A binder for the glyoxalase/fosfomycin resistance/dioxygenase domain-containing protein from Weeksellaceae faced a chemically mixed site. Aromatic rings, a proline and leucines lay among acids and amides, so covering nonpolar surface risked denying polar groups their partners. All structures and effects described here came from computation rather than experiment.

The target sequence was: MITDIIAKLPMRQKELTSDFYKKLGFTVFGNEFDHYLMLQKDDLQLHFFEFKNLVPDENYGQIYIRTTSIENLYNSFIENKVPIHSNGNLAEKPWGQKEFSILDPDNNLITFGETLN

The starting binder, a 65-residue minibinder with three helices, was: MTKFEKLKEKAREAFDNFVEDFTSNNELTEKQIELLKESKEELDDVLENGDRENVLFLYQYYRSQ

Predicted starting complex, target first:
């Protein structure tokens, strides 16, 4: 029985990544490592591996996060001053999702989406 | 060609590839066609008036669709 899938994304500086994702409601959990970061929110986990020489403009890292209340989530990010990119604002998409997107400090693309009915 | 101009070309190409793939694999409703038109209008505006970060965002977004 498979129990989880967990994304691993690159980061240049652990503290920058940790601080950014805490604004999104993630918390550090598990064992502490100098070059690896484990974050949790609800039942979601995200992990980060250190890549000091990452060029952010060339970063292909991304994840898609589904939610059941995207308007509430979007509004909470605005209230917590999460910097939502001007081109990533909440909008309906032709593939049947309502989405918004952010870039983390290393330009990993994080898209939040809810299926339209 | 500058790096910025090359990035604009990549963003246009990524969008066009997405549109070709999406329209070839699906029968689109009127609403979906209108949403694609709106997405194209946003891309056109960003390519003409946006800064490097605007263009990079749309490139990353559409290359992954």
């Amino acid at each position: 029985m498979i129990t989880d899938i967990i994304a691993k994304l690159p980061m240049r500086q652990k503290e920058l990544t940790s601080d950014f994702y805490k604004k999104l409601g993630f918390t550090v959990f598990g064992n502490e490592f100098d070059h690896y970061l484990m974050l949790q929110k609800d039942d979601l986990q995200l992990h980060f591996f250190e890549f000091k020489n990452l060029v952010p403009d060339e970063n292909y890292g991304q994840i898609y996060i589904r939610t059941t209340s995207i308007e509430n989530l979007y509004n909470s990010f605005i209230e917590n001053k999460v910097p939502i990119h001007s081109n990533g604002n909440l909008a309906e998409k032709p593939w049947g999702q309502k989405e918004f997107s952010i870039l983390d400090p290393d330009n990993n693309l994080i898209t939040f989406g809810e299926t339209l009915n | 060609m500058t790096k910025f101009e090359k990035l604009k070309e990549k963003a246009r190409e990524a969008f066009d590839n997405f549109v070709e793939d999406f329209t070839s694999n699906n029968e689109l409703t009127e609403k979906q066609i209108e949403l694609l038109k709106e997405s194209k209008e946003e891309l056109d505006d960003v390519l003409e008036n946006g800064d490097r970060e605007n263009v990079l965002f749309l490139y990353q977004y559409y290359r992954s669709q």

Mutations always refer to the binder, and the partners they touched belong to the target.

The first design combined L35R and E42L. In the second helix, L35 had packed against the target's E92 and P94, and E42 had hydrogen-bonded to N87. Judged against the starting binder, its predicted hold was looser. No reliable pose emerged, so the loss of either contact was only a possible cause.

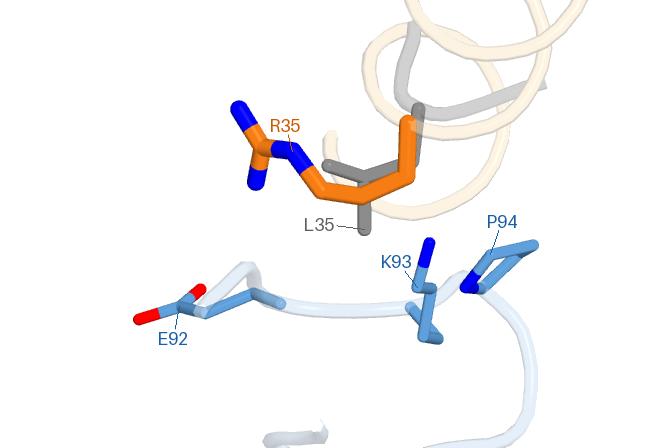
L35R beside target E92, K93 and P94, with the old side chain gray, the new one orange and target residues blue. These views use one predicted model apiece and draw its polar contacts as dashes; the text goes by what most predictions agree on, which may be fewer bonds.

The next design introduced S39L, where serine had made no lasting contact, and E53N, where a third-helix glutamate had grazed H85. Predicted affinity rose greatly. L39 packed on P94, and the backbone of N53 hydrogen-bonded to H85. Covering the nonpolar proline ring plausibly helped, although neither mutation was tested alone. This became the best design so far.

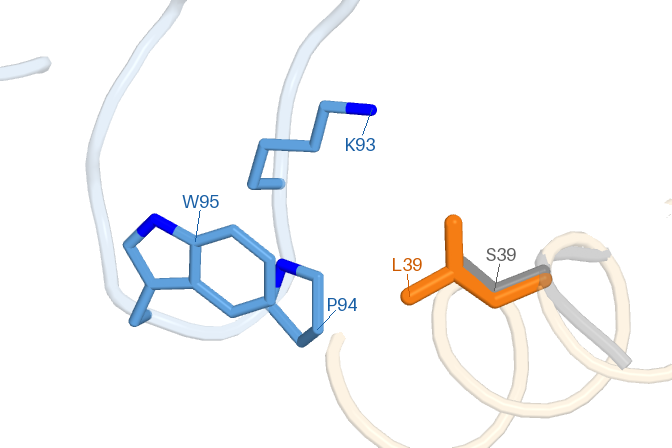
S39L beside target K93, P94 and W95.

L35Q and L39F then modified two leucines that rested on P94, and computed affinity fell sharply. Q35 bonded to the E92 backbone and F39 reached K93, but the binder's L36 lost P94. A polar group and a bulky ring may have disturbed the close fit of the leucines.

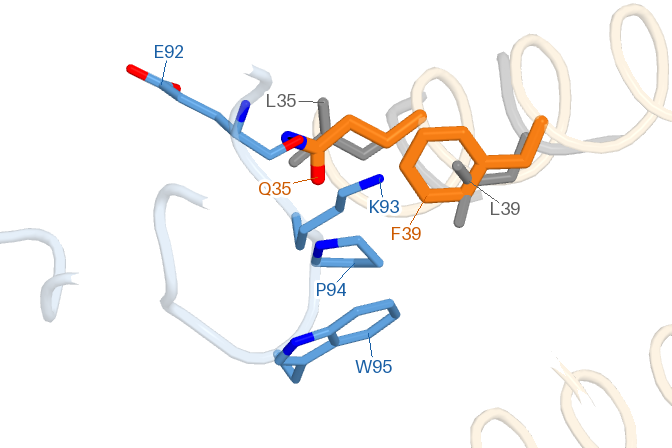
L35Q and L39F beside target E92, K93, P94 and W95.

Another design paired F18G, at a first-helix ring lying on W95, with L35I and L39F, both at P94 contacts. With these, the target was expected to be held far more weakly. The model could not place the binder with confidence; glycine may have both removed packing and loosened the helix.

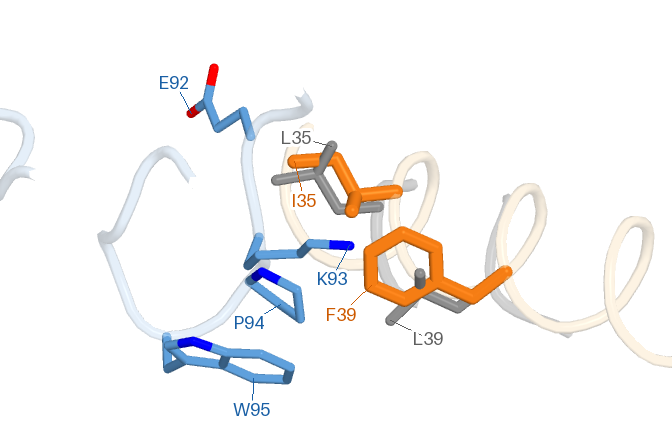
L35I and L39F near target E92, K93, P94 and W95.

L39S replaced a P94 contact, while Q60R replaced a glutamine bonded to the N107 backbone. The predicted hold was looser than that of the best design so far. R60 bonded to the backbones of target N59 and N107, but S39 made no lasting contact, consistent with a benefit from leucine there.

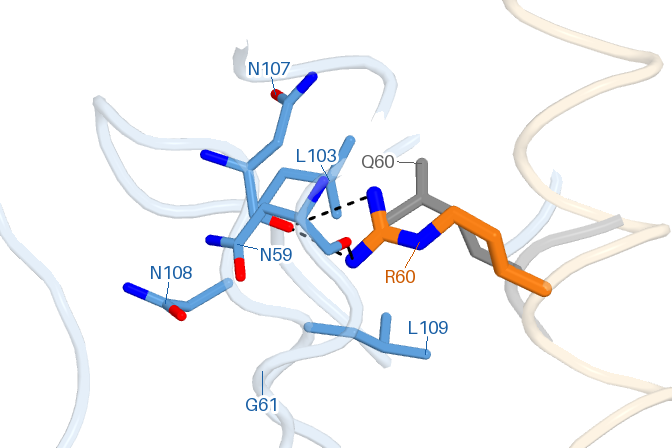
Q60R near target N59, L103, N107 and L109.

Introducing F18M at the W95 contact and E42I at the N87 hydrogen bond greatly lowered predicted affinity. M18 still touched W95, whereas I42 had no stable partner. Isoleucine could not supply the hydrogen bond, and methionine perhaps matched the indole less well than a flat ring.

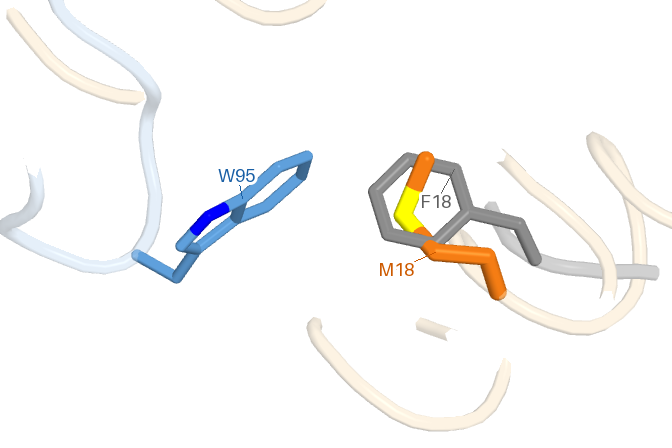
F18M beside target W95.

N53K and N54D altered asparagines bonded to H85 and to S86 and N87, respectively. Computed affinity dropped steeply. K53 only brushed H85, and D54 turned to that histidine, abandoning its former partners. Neutral amides, which both donate and accept hydrogen bonds, seemed better suited to this loop.

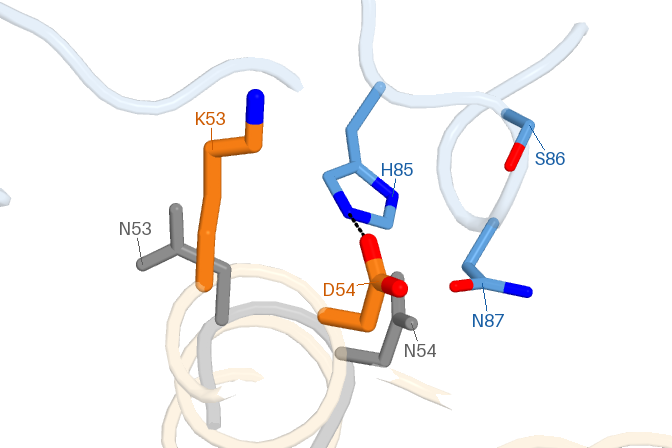
N53K and N54D beside target H85, S86 and N87.

R52F, L56K and Q60M followed in the third helix. R52 had formed a salt bridge with target D57, L56 had packed on it, and Q60 had bonded to the N107 backbone. The target was predicted to be held much more tightly. F52 lay against target D57, K56 packed on D57 and Y60 and bonded to the N59 backbone, and M60 covered Y60 and L109. Broader packing around the tyrosine probably outweighed the lost salt bridge. All three mutations were carried forward.

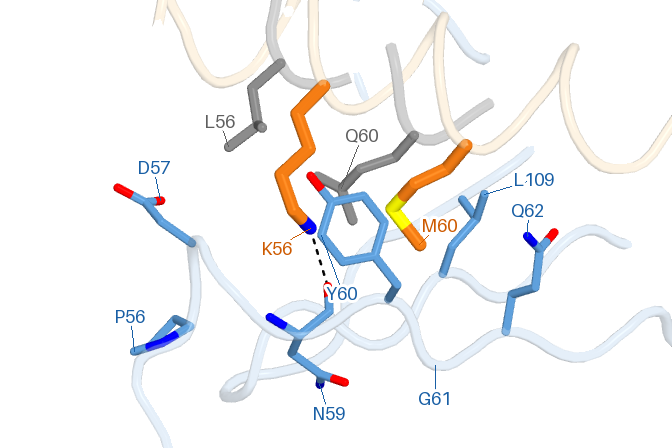
L56K and Q60M near target D57, N59, Y60, Q62 and L109.

F18Y and F22L changed the rings on W95, the latter also touching P94, while S64E changed a serine bonded to target Q62. The modelled hold was far looser. Y18 kept W95, but L22 lost it and scarcely reached P94, and E64 touched Q62 without a hydrogen bond. Leucine was perhaps too small to span both rings.

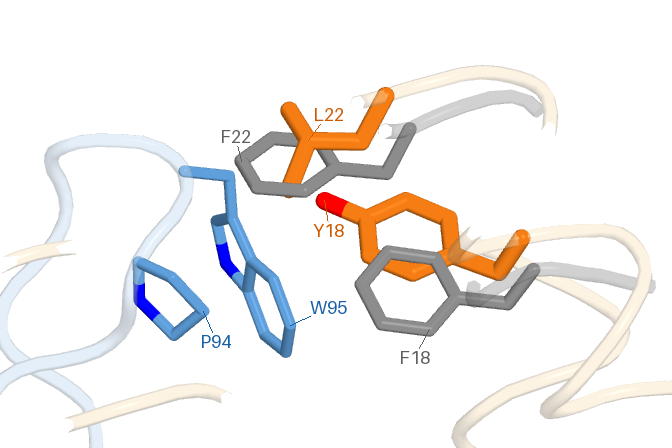
F18Y and F22L beside target P94 and W95.

K3F, E42I and Y59W replaced residues that had grazed target E58, bonded to N87 and packed on target Y60, respectively. Together they lowered predicted affinity considerably. The pose was uncertain, leaving the cause unresolved, though a nonpolar residue at 42 had again accompanied a loss.

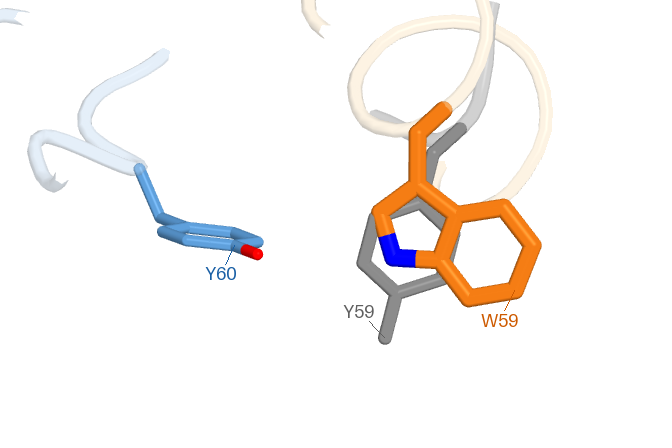
Y59W beside target Y60.

The binder was next modified by F22V, at the ring bridging P94 and W95, and Y62R, at a tyrosine without a stable partner. Computed affinity fell a long way. No dependable pose was found, but valine was probably too short to make that bridge.

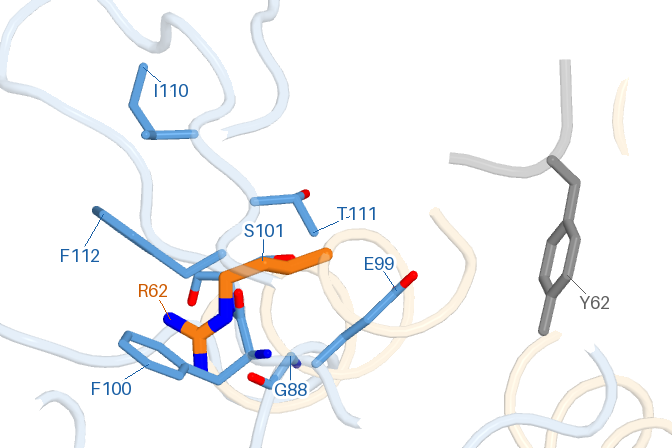
Y62R laid onto the earlier design's pose, near target E99, F100, S101 and T111.

N54Q lengthened an amide bonded to S86 and N87, and Y61V replaced a tyrosine that packed on W95 and bonded to E99. With both, the target was expected to be held more tightly. Q54 kept the N87 bond and V61 hardly touched W95, while the binder's Y62 moved onto W95 and K56 gained a bond to the target's P56 backbone. The smaller valine may have let the helix settle differently. Both mutations were retained.

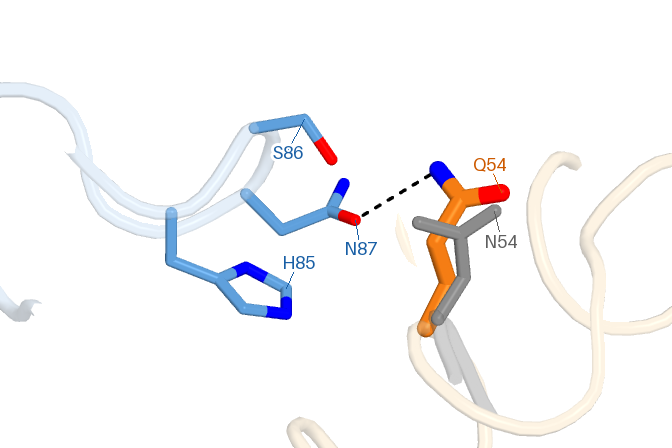
N54Q beside target H85, S86 and N87.

F52Q and Y59Q replaced rings lying on target D57 and Y60. Against the best design so far, the predicted hold was much looser. Each glutamine hydrogen-bonded to the same partner, but the binder's K56 left Y60 and K3 lost a salt bridge to E58. The new bonds apparently did not repay the lost packing.

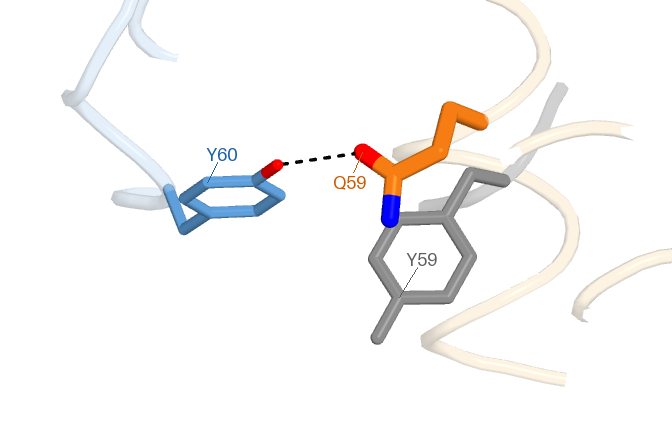
Y59Q beside target Y60.

F18L, L35M and Q54F changed contacts with W95, with E92 and P94, and with N87, respectively. They sharply lowered computed affinity. L18 stayed on W95 and M35 also reached K93, while F54 traded the N87 bond for packing on H85. That lost bond was one possible cause.

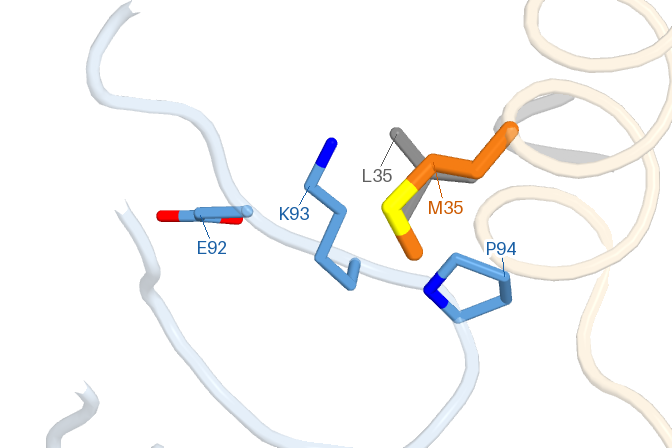
L35M beside target E92, K93 and P94.

L36I altered a leucine on P94, and Y59R a tyrosine on target Y60. Predicted affinity fell markedly. With no trustworthy pose, it could only be supposed that isoleucine's branching or the loss of the ring spoiled the fit.

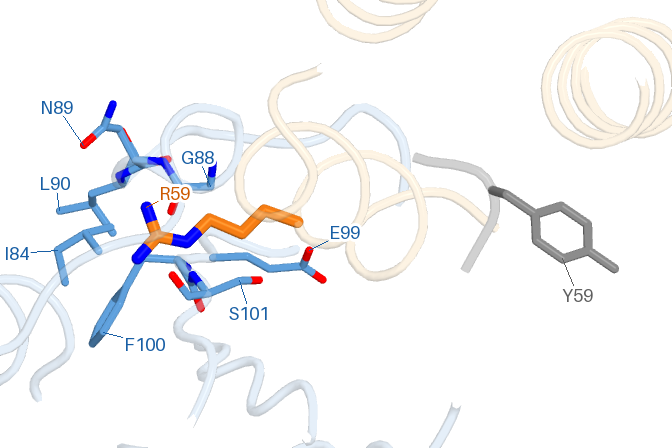
Y59R laid onto the earlier design's pose, near target G88, L90, E99 and S101.

F18Y, N53F and F57Y came next. F18 had touched W95, N53 had bonded to H85, and F57 had nestled among H85, N87, G88, S101 and L109. The target was predicted to be held far more weakly. Y18 kept W95, F53 shifted to N107, and Y57 bonded to S101 and the N87 backbone but left H85. Losing both H85 contacts may have outweighed the hydroxyl's new bonds.

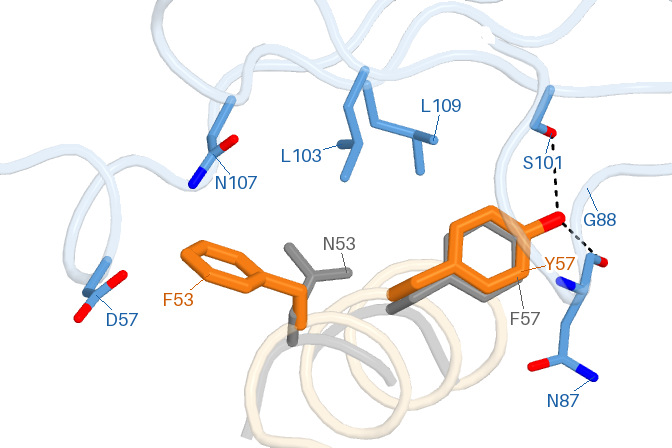
N53F and F57Y near target N87, G88, S101, N107 and L109.

K56L replaced the lysine spanning target P56, D57, N59 and Y60, and Q65N shortened a terminal residue resting on W95. The modelled hold was much looser. L56 kept only D57, N65 scarcely reached W95, and the binder's Y59 and M60 both left Y60. The lysine's backbone bonds had perhaps anchored that whole patch.

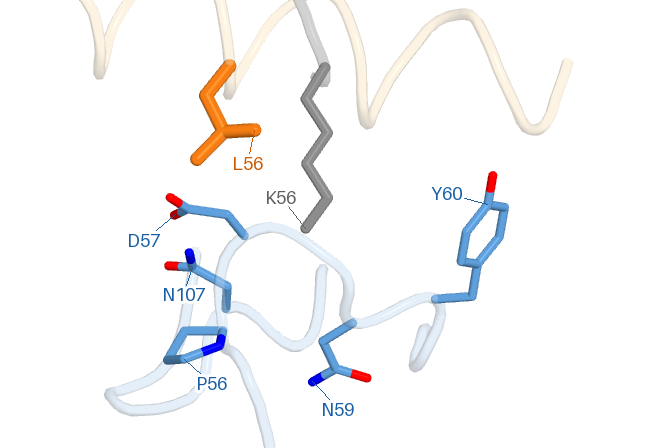
K56L near target P56, D57, N59 and Y60.

Introducing E42I at the N87 hydrogen bond, with L58Q at a leucine grazing N87, greatly lowered predicted affinity. The binder could not be placed reliably, but the result matched the earlier losses with nonpolar residues at 42.

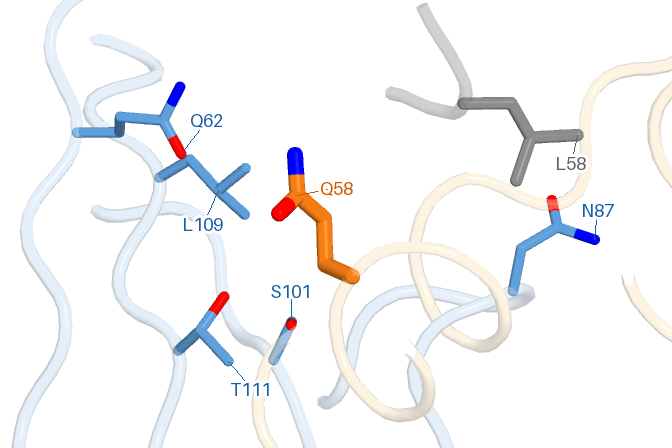
L58Q laid onto the earlier design's pose, near target Q62, N87, S101 and L109.

L35P and L58M modified the leucine on E92 and P94 and the one grazing N87. Computed affinity fell steeply. M58 packed on N87, but P35 kept only P94, and the binder's Q32 and L36 lost that residue. Proline probably distorted the second helix.

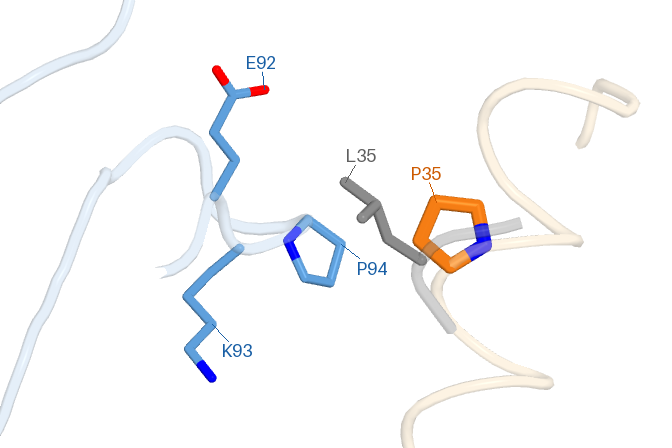
L35P beside target E92, K93 and P94.

The best design overall carried S39L, E53N, R52F, L56K, Q60M, N54Q and Y61V. It had a confidently modelled interface and was predicted to bind far better than the starting binder.

Its sequence was: MTKFEKLKEKAREAFDNFVEDFTSNNELTEKQIELLKELKEELDDVLENGDFNQVKFLYMVYRSQ

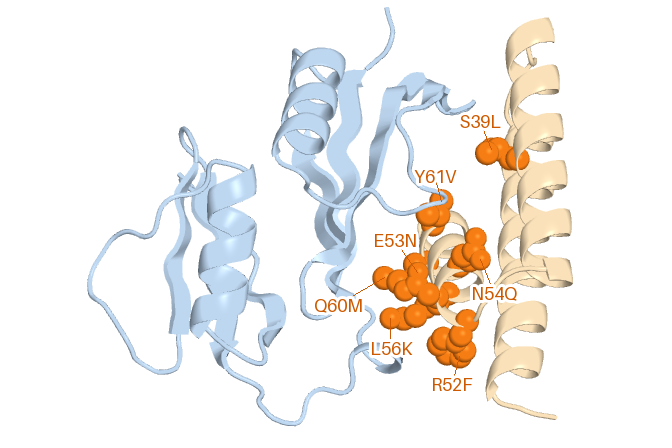
The final complex, with the target pale blue, the binder pale orange and side chains differing from the start shown as orange spheres.

Because mutations always came in groups, the preferences at individual positions remained inferences. The predictions favored enclosing the target's P94 and W95 with phenylalanines at binder positions 18 and 22 and leucines at 35, 36 and 39. Along the target's H85 to N87 loop they favored polar partners, namely glutamate at 42 and amides at 53 and 54, with phenylalanine at 57 reaching toward L109. Around the target's D57 and Y60 they favored rings at 52 and 59, methionine at 60 and a lysine at 56 able to bond to the backbone. Position 61 did not need its ring. The predictions disfavored nonpolar residues at 42, 53 and 54, smaller residues at 18 and 22, glycine or proline within the contacting helices, and hydrogen bonds gained at the expense of close packing.